Researcher: The target is a DNA-binding protein from unclassified Okeania, possibly just one domain of it: MSRISKIQTKGKIDRQVYLKGTVESKAPFLETGAYELTDDTGSIWIFTKAELPEVGTEITIKGRISYQSIVVPELGNQDVGDFYVEEIERVEVENQNQEENEQQ

The starting nanobody, numbered sequentially along its chain, is: EVQLVESGGGLVQAGGSLRLSCAASGFTSDIRIMTWYRQAPGKEREWVAAILLGGITIYADSVKGRFTISRDNSKNTVYLQMNSLKPEDTAVYYCNVQVKRSRDHMDYYWGQGTQVTVSS

Modelled complex:
């Protein structure tokens, strides 16, 4: 399980990681979606082709670290990019809330 | 009172540029996502570009490399710089804003739209 802040400081593009956090917000796109996942170290955007999770839920995912290079010609071609994660799999792990709902 | 006011639309020749603005006021919580949509006559509304809290920008394939979304946090204003405009960019452009209402709920707000017309 990777901490979100570690991805943003030491993350390697294309490396696969497991993340656990709470869904903070969702981005409504026509053909793809994104949601913001937060833990106690930070927040990161998760891009997915799957159904967006509900805001406020705690989830665990397997994802691939990626980087968006954002070069803006009007700003002198500065790269103001940032890291994000592409969701590979929404993982059902031993989450106490999910285990209690299904196994209690 | 929550308000979104779009501006900067107009008539321009192909190859030209326009800059749209969307000024957001009256919001009591952080705006999580600001998005531009457009709707051409007889077509469904389509998303164009979004800027996410934290600065990640996303573009529809049809506008990549020509349009740039940006945000001025001090004014709660989002911009859409549109370069190399084509007649197919003709549409009413709408600003959309998403904010958290509560820990588990998001609210969505739409502007009135601004017309962009690109002549050949």
């Amino acid at each position: 399980m990777s901490r979100i802040s570690k991805i943003q400081t030491k993350g390697k593009i294309d490396r696969q990681v497991y993340l656990k956090g709470t869904v903070e917000s969702k981005a409504p796109f026509l053909e793809t979606g994104a949601y913001e996942l937060t833990d106690d170290t930070g927040s990161i955007w998760i891009f997915t082709k799957a159904e967006l999770p509900e805001v406020g839920t705690e989830i665990t995912i397997k994802g691939r670290i990626s980087y968006q290079s954002i070069v803006v010609p009007e700003l002198g071609n500065q790269d103001v990019g940032d890291f994000y994660v592409e969701e590979i799999e929404r993982v059902e792990v031993e989450n106490q809330n999910q285990e209690e709902n299904e196994q209690q | 009172e929550v308000q979104l006011v779009e501006s900067g639309g107009g008539l321009v020749q192909a190859g030209g540029s326009l800059r749209l603005s969307c000024a957001a006021s009256g919001f009591t919580s952080d705006i999580r996502i600001m998005t531009w949509y457009r709707q051409a006559p007889g077509k469904e509304r389509e998303w164009v570009a979004a800027i996410l809290l934290g600065g990640i920008t996303i573009y529809a394939d049809s506008v990549k490399g020509r349009f740039t979304i940006s945000r001025d946090n001090s004014k709660n204003t989002v911009y859409l710089q549109m370069n190399s405009l084509k007649p197919e960019d003709t549409a009413v452009y709408y600003c959309n804003v998403q904010v958290k209402r509560s820990r588990d709920h998001m609210d969505y707000y739409w502007g009135q739209g601004t017309q962009v017309t690109v002549s050949s």

Every structure and binding effect here is computed, not measured.

What happens with binder Leu52 to Asn and Gly55 to His in CDR2, plus Arg103 to Thr in CDR3?

Modeller: The predicted effect is neutral, so the starting design remains the incumbent. The nanobody sits differently, and none of the new residues keeps a steady contact, whereas Leu52 rested against target Trp45.

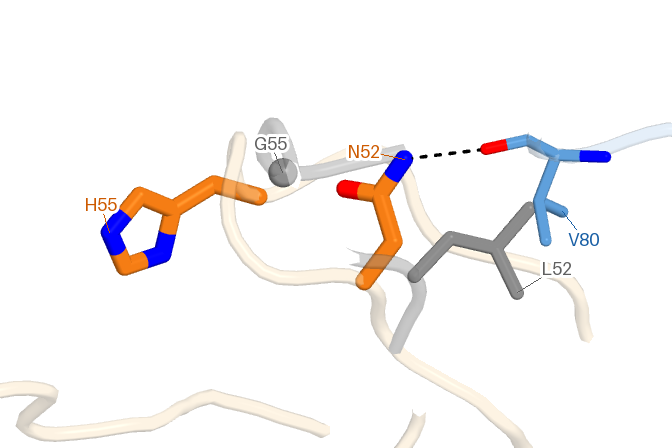
Leu52 to Asn and Gly55 to His with target Val80, the old binder overlaid on the new pose (old side chains gray, new orange, target blue). Here and below, any dashes link polar atoms that lie close in one sampled model; only those that persist from model to model count as bonds in the text.

Researcher: And binder Thr57 to Tyr, in CDR2?

Modeller: It underperforms in silico. Thr57 hydrogen-bonds through its backbone to target Gln68. The variant cannot be placed reliably, so its contacts offer no explanation.

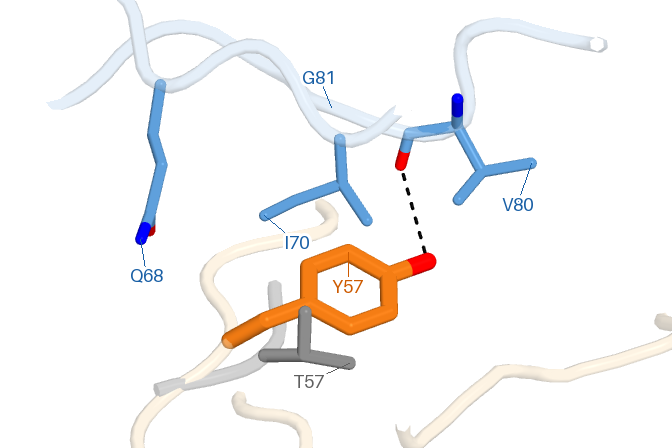
Thr57 to Tyr, with target Gln68, Ile70 and Val80.

Researcher: What about Leu53 to Ser, in the same loop?

Modeller: This is a better predicted binder and becomes the incumbent. Leu53 bonded to target Trp45 through its backbone, while serine offers a side-chain hydrogen bond. A small polar group may suit this spot.

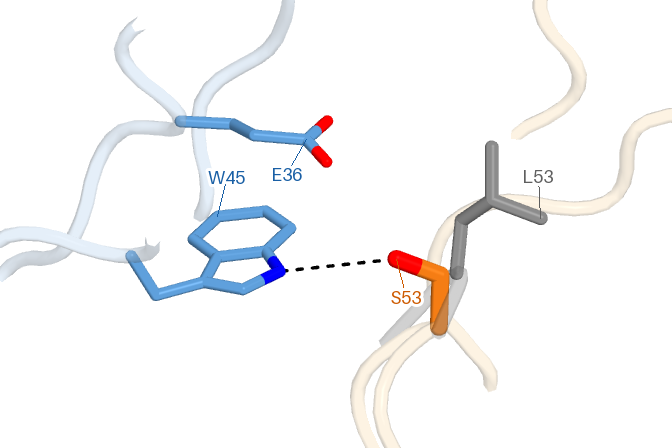
Leu53 to Ser, with target Glu36 and Trp45.

Researcher: Suppose CDR2 takes Gly54 to Tyr, Gly55 to Arg and Ile56 to Phe.

Modeller: The predicted effect is strongly negative. The glycines only grazed the target, while Ile56 lay against its Phe47, Gln68, Asp82 and Tyr84. No dependable arrangement emerges afterwards. Added bulk or lost glycine flexibility could be responsible.

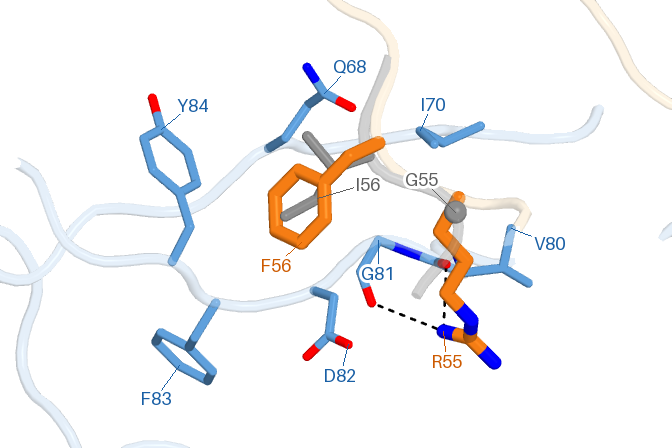
Ile56 to Phe and Gly55 to Arg, with target Gln68, Ile70, Asp82 and Tyr84.

Researcher: How does binder Ile58 to Phe, also in CDR2, fare alone?

Modeller: It gives a poorer predicted binder. The ring keeps target Phe29 and Phe47 and adds Tyr84, but binder Ile56 loses Phe47, perhaps because the neighbours compete for space.

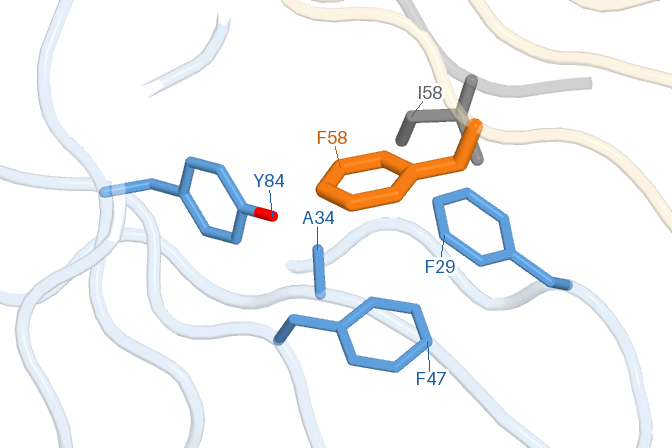
Ile58 to Phe, with target Phe29, Phe47 and Tyr84.

Researcher: And Ile58 to Phe together with Arg32 to Leu and Ile33 to Val in CDR1?

Modeller: That combination outperforms in silico, and all three are carried forward. Position 32 trades a salt bridge with target Glu36 for nonpolar contact with Trp45, Val33 makes only light contact, and Phe58 again reaches target Tyr84. The binder shifts, bringing its framework Tyr37 onto target Phe29 and Leu30, although Ser53 loses its hydrogen bond and Ile56 some contacts. Since Phe58 alone was unfavorable, the CDR1 substitutions appear to matter, but their shares are unresolved.

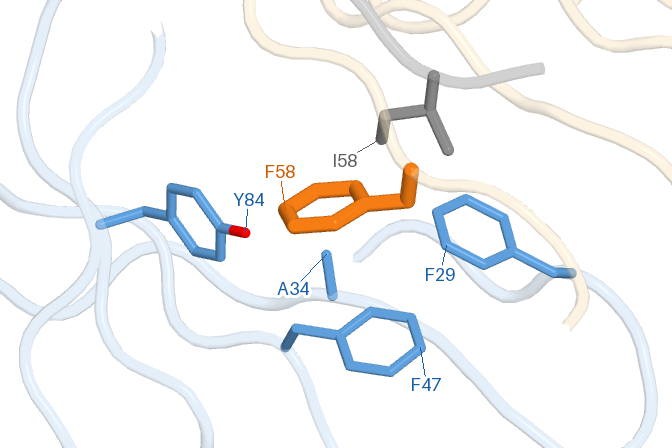
Ile58 to Phe, with target Phe29, Ala34, Phe47 and Tyr84.

Researcher: What does binder Ile56 to Leu do now?

Modeller: Its predicted effect is positive, making a new incumbent. Ile56 touched target Asp82 and Tyr84, while leucine meets Trp45, Gln68 and Tyr84. Moving the branch outward plausibly gives a better fit to that surface.

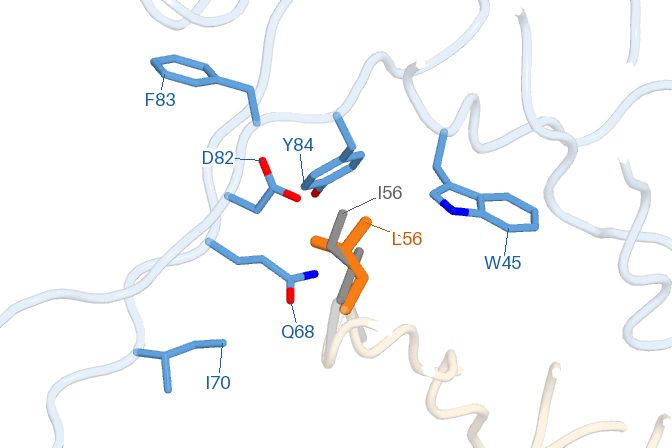
Ile56 to Leu, with target Trp45, Gln68, Asp82 and Tyr84.

Researcher: The next step pairs Asp104 to Tyr with Met106 to Asp, in CDR3.

Modeller: The result is a better predicted binder, and both are kept. Tyr104 settles against target Val55, which aspartate only brushed, while position 106 still just grazes target Lys26. Hydrogen bonds to the target backbone also move: binder Tyr37 switches from Phe29 to Pro28, and binder Gln98 from Pro28 to Lys26. Covering the valine may help, though neither substitution is isolated.

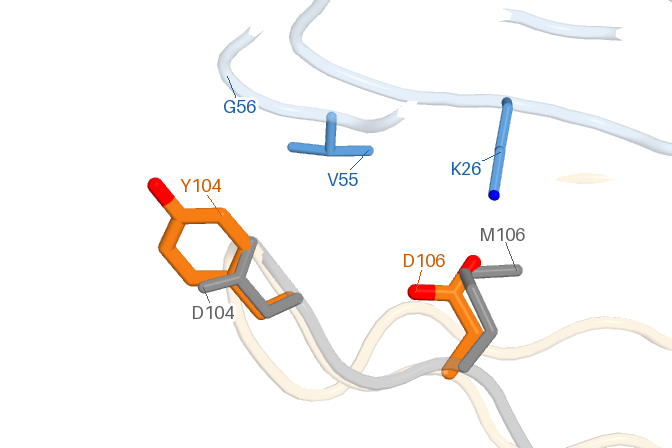
Asp104 to Tyr and Met106 to Asp, with target Lys26, Val55 and Gly56.

Researcher: What about Ala50 to Pro, in CDR2?

Modeller: It underperforms the incumbent in silico. Either residue touches target Phe29, but with proline, binder Phe58 loses that ring and Tyr37 loses its bond to target Pro28. Proline's rigid ring may disturb its neighbours.

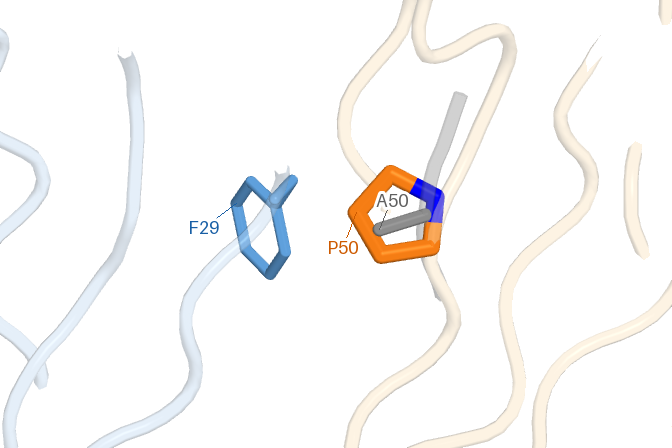
Ala50 to Pro, with target Phe29.

Researcher: Take one substitution per CDR: Leu32 to Met, Leu56 to Asn and Tyr108 to Leu.

Modeller: That is a far poorer predicted binder. Position 32 leaves target Trp45, and position 108 leaves Pro28. Asn56 hydrogen-bonds to the backbone of target Phe83 but gives up leucine's packing, and binder Thr57 loses its backbone bond to target Gln68. Uncovering Trp45 is one plausible cost.

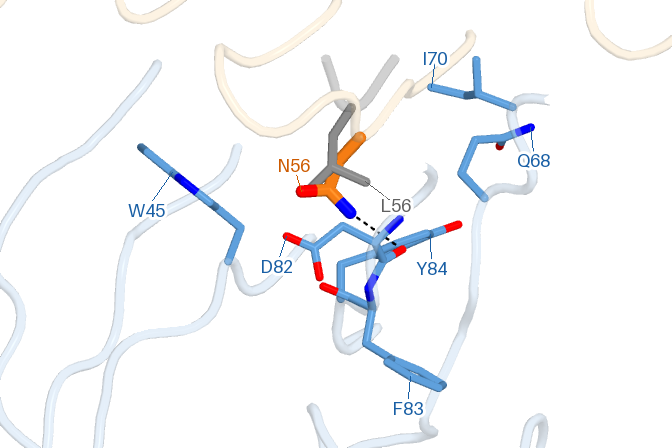
Leu56 to Asn, with target Trp45, Gln68, Phe83 and Tyr84.

Researcher: And binder Val33 to Glu, Phe58 to Ile and Asp106 to Glu?

Modeller: The predicted effect is sharply negative. Glu33 presses against target Ala27 and Phe29, Ile58 falls short of Tyr84, and Glu106 stays peripheral. Binder Tyr37 and Trp47 also lose contacts. A charge on that nonpolar patch may be costly, but the causes cannot be separated.

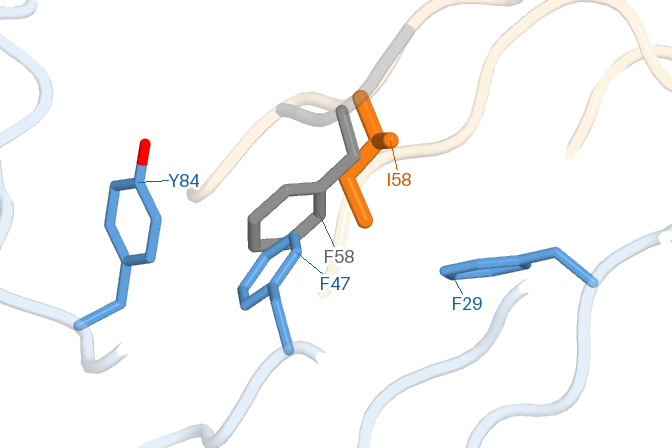
Phe58 to Ile, with target Phe29, Phe47 and Tyr84.

Researcher: How about binder Thr57 to Tyr with Phe58 to Met?

Modeller: The pair underperforms in silico. Tyr57 keeps the backbone bond to target Gln68 but replaces threonine's side-chain bond with packing. Met58 retains target Phe29 and Phe47 and adds Gly33, yet misses Tyr84. Either loss could contribute.

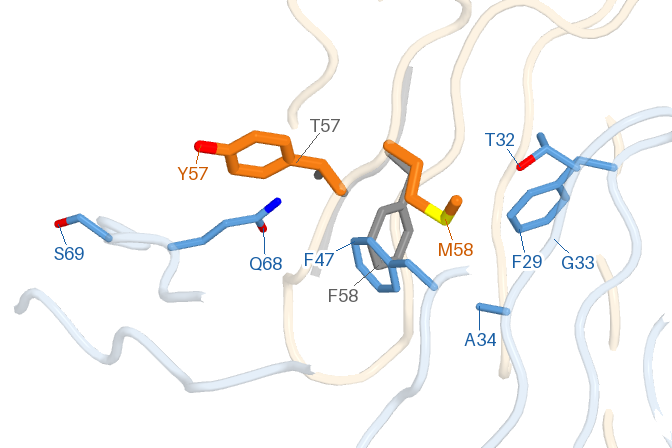
Phe58 to Met and Thr57 to Tyr, with target Phe29, Phe47 and Gln68.

Researcher: What comes of binder Val33 to Leu, Arg103 to Tyr and Tyr108 to Met?

Modeller: A much poorer predicted binder. Leu33 meets target Ala27 and Phe29 more closely, Tyr103 cannot keep arginine's salt bridge to target Glu24, and Met108 leaves Pro28. Binder Tyr37 and Trp47 lose contacts again. The missing charge pair and crowding at position 33 are both candidates.

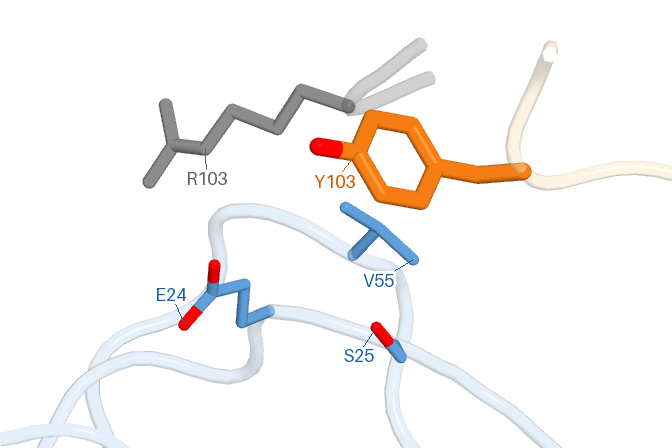
Arg103 to Tyr, with target Glu24, Ser25 and Val55, the old binder overlaid on the new pose.

Researcher: And binder Tyr108 to Val alone?

Modeller: Predicted binding is essentially unchanged, and the incumbent stays. Contact with target Pro28 disappears while binder Val33 gains target Ala27, suggesting the tyrosine is dispensable.

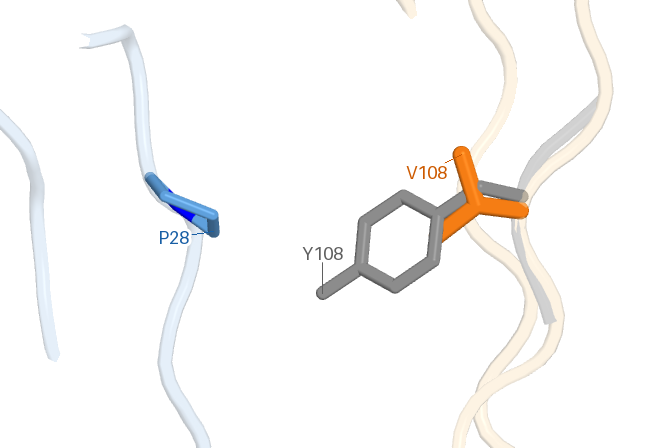
Tyr108 to Val, with target Pro28.

Researcher: What about Tyr108 to His?

Modeller: It performs about equally in silico, so tyrosine remains. Histidine's ring lies against target Pro28 much as tyrosine's does.

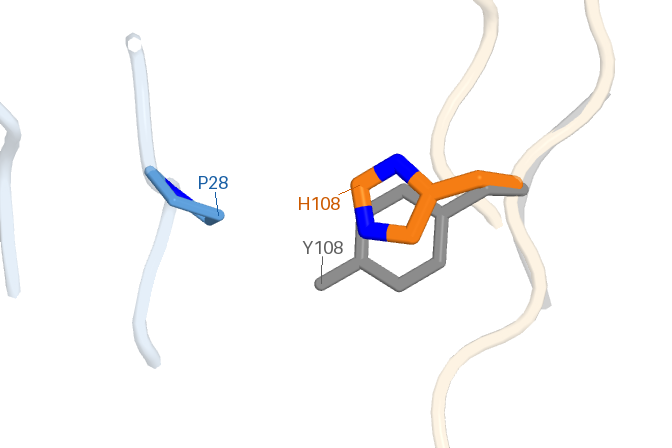
Tyr108 to His, with target Pro28.

Researcher: This step combines Asp30 to Ser in CDR1 with Thr57 to Ala and Phe58 to Glu.

Modeller: It underperforms heavily in silico. Position 30 has no lasting contact either way. Ala57 keeps only the backbone bond to target Gln68, and Glu58 retains target Phe29 but loses Phe47 and Tyr84. A carboxylate probably suits this aromatic patch poorly, and framework contacts are lost as well.

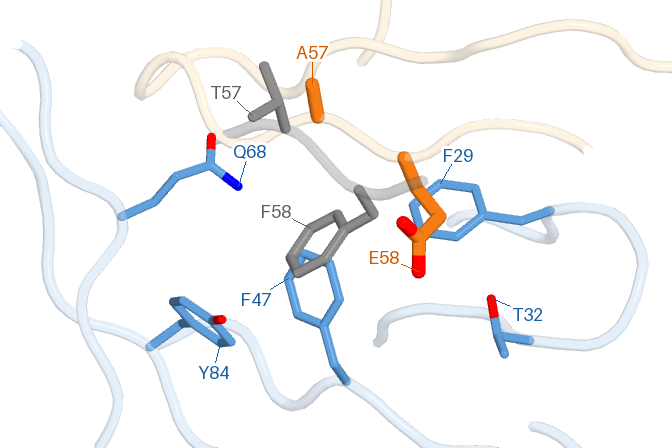
Phe58 to Glu and Thr57 to Ala, with target Phe29, Phe47, Gln68 and Tyr84.

Researcher: And binder Leu52 to Tyr?

Modeller: The predicted effect is strongly negative. Tyrosine keeps target Trp45, adds Ala27 and Phe47, and hydrogen-bonds to the Pro28 backbone. However, binder Tyr37 loses target Pro28 and Leu30, and binder Trp47 loses target Phe47. The larger side chain seems to displace more useful framework contacts.

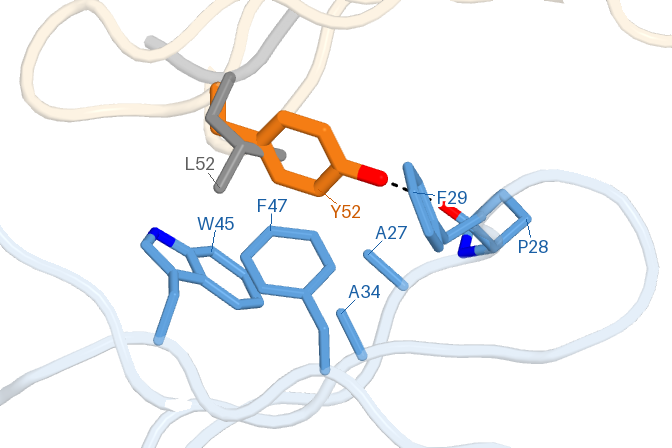
Leu52 to Tyr, with target Ala27, Pro28, Trp45 and Phe47.

Researcher: Which design comes out best overall?

Modeller: The one carrying Arg32 to Leu, Ile33 to Val, Leu53 to Ser, Ile56 to Leu, Ile58 to Phe, Asp104 to Tyr and Met106 to Asp. It is a far better predicted binder than the start, with a confidently modelled interface.

Its sequence is: EVQLVESGGGLVQAGGSLRLSCAASGFTSDILVMTWYRQAPGKEREWVAAILSGGLTFYADSVKGRFTISRDNSKNTVYLQMNSLKPEDTAVYYCNVQVKRSRYHDDYYWGQGTQVTVSS

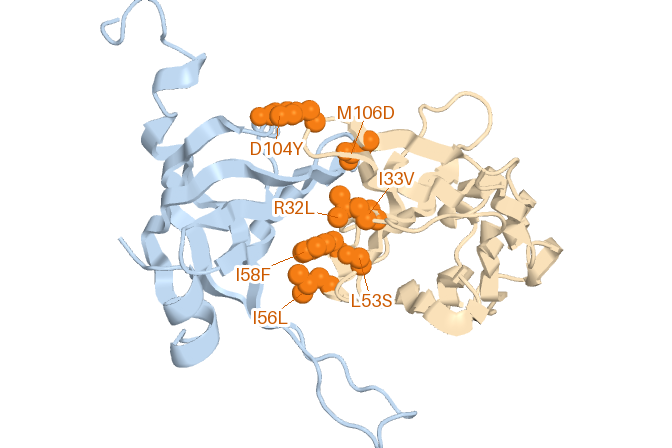
The whole final complex, target pale blue and binder pale orange, with side chains that differ from the start as orange spheres.

Researcher: So what does this target want from a binder?

Modeller: The predictions favor well-fitted nonpolar cover for its aromatic Phe29, Trp45, Phe47 and Tyr84. The binder supplies leucines at 32, 52 and 56, a small Ala50, framework Trp47 and Phe58, which is favored only alongside the CDR1 substitutions.

Around that core, they favor hydrogen bonds from binder Thr57 to target Gln68, and from binder Tyr37, Gln98 and Lys100 to the target backbone. Binder Arg103 pairs with target Glu24, and Tyr104 covers target Val55. Position 108 tolerates valine or histidine.

They disfavor proline at 50 and tyrosine at 52 or 57. Combined substitutions also caution, less conclusively, against bulk at 33 and 54 to 56, and against polar or charged groups at 33, 56 and 58. Extra contacts appear not to pay when they dislodge the framework.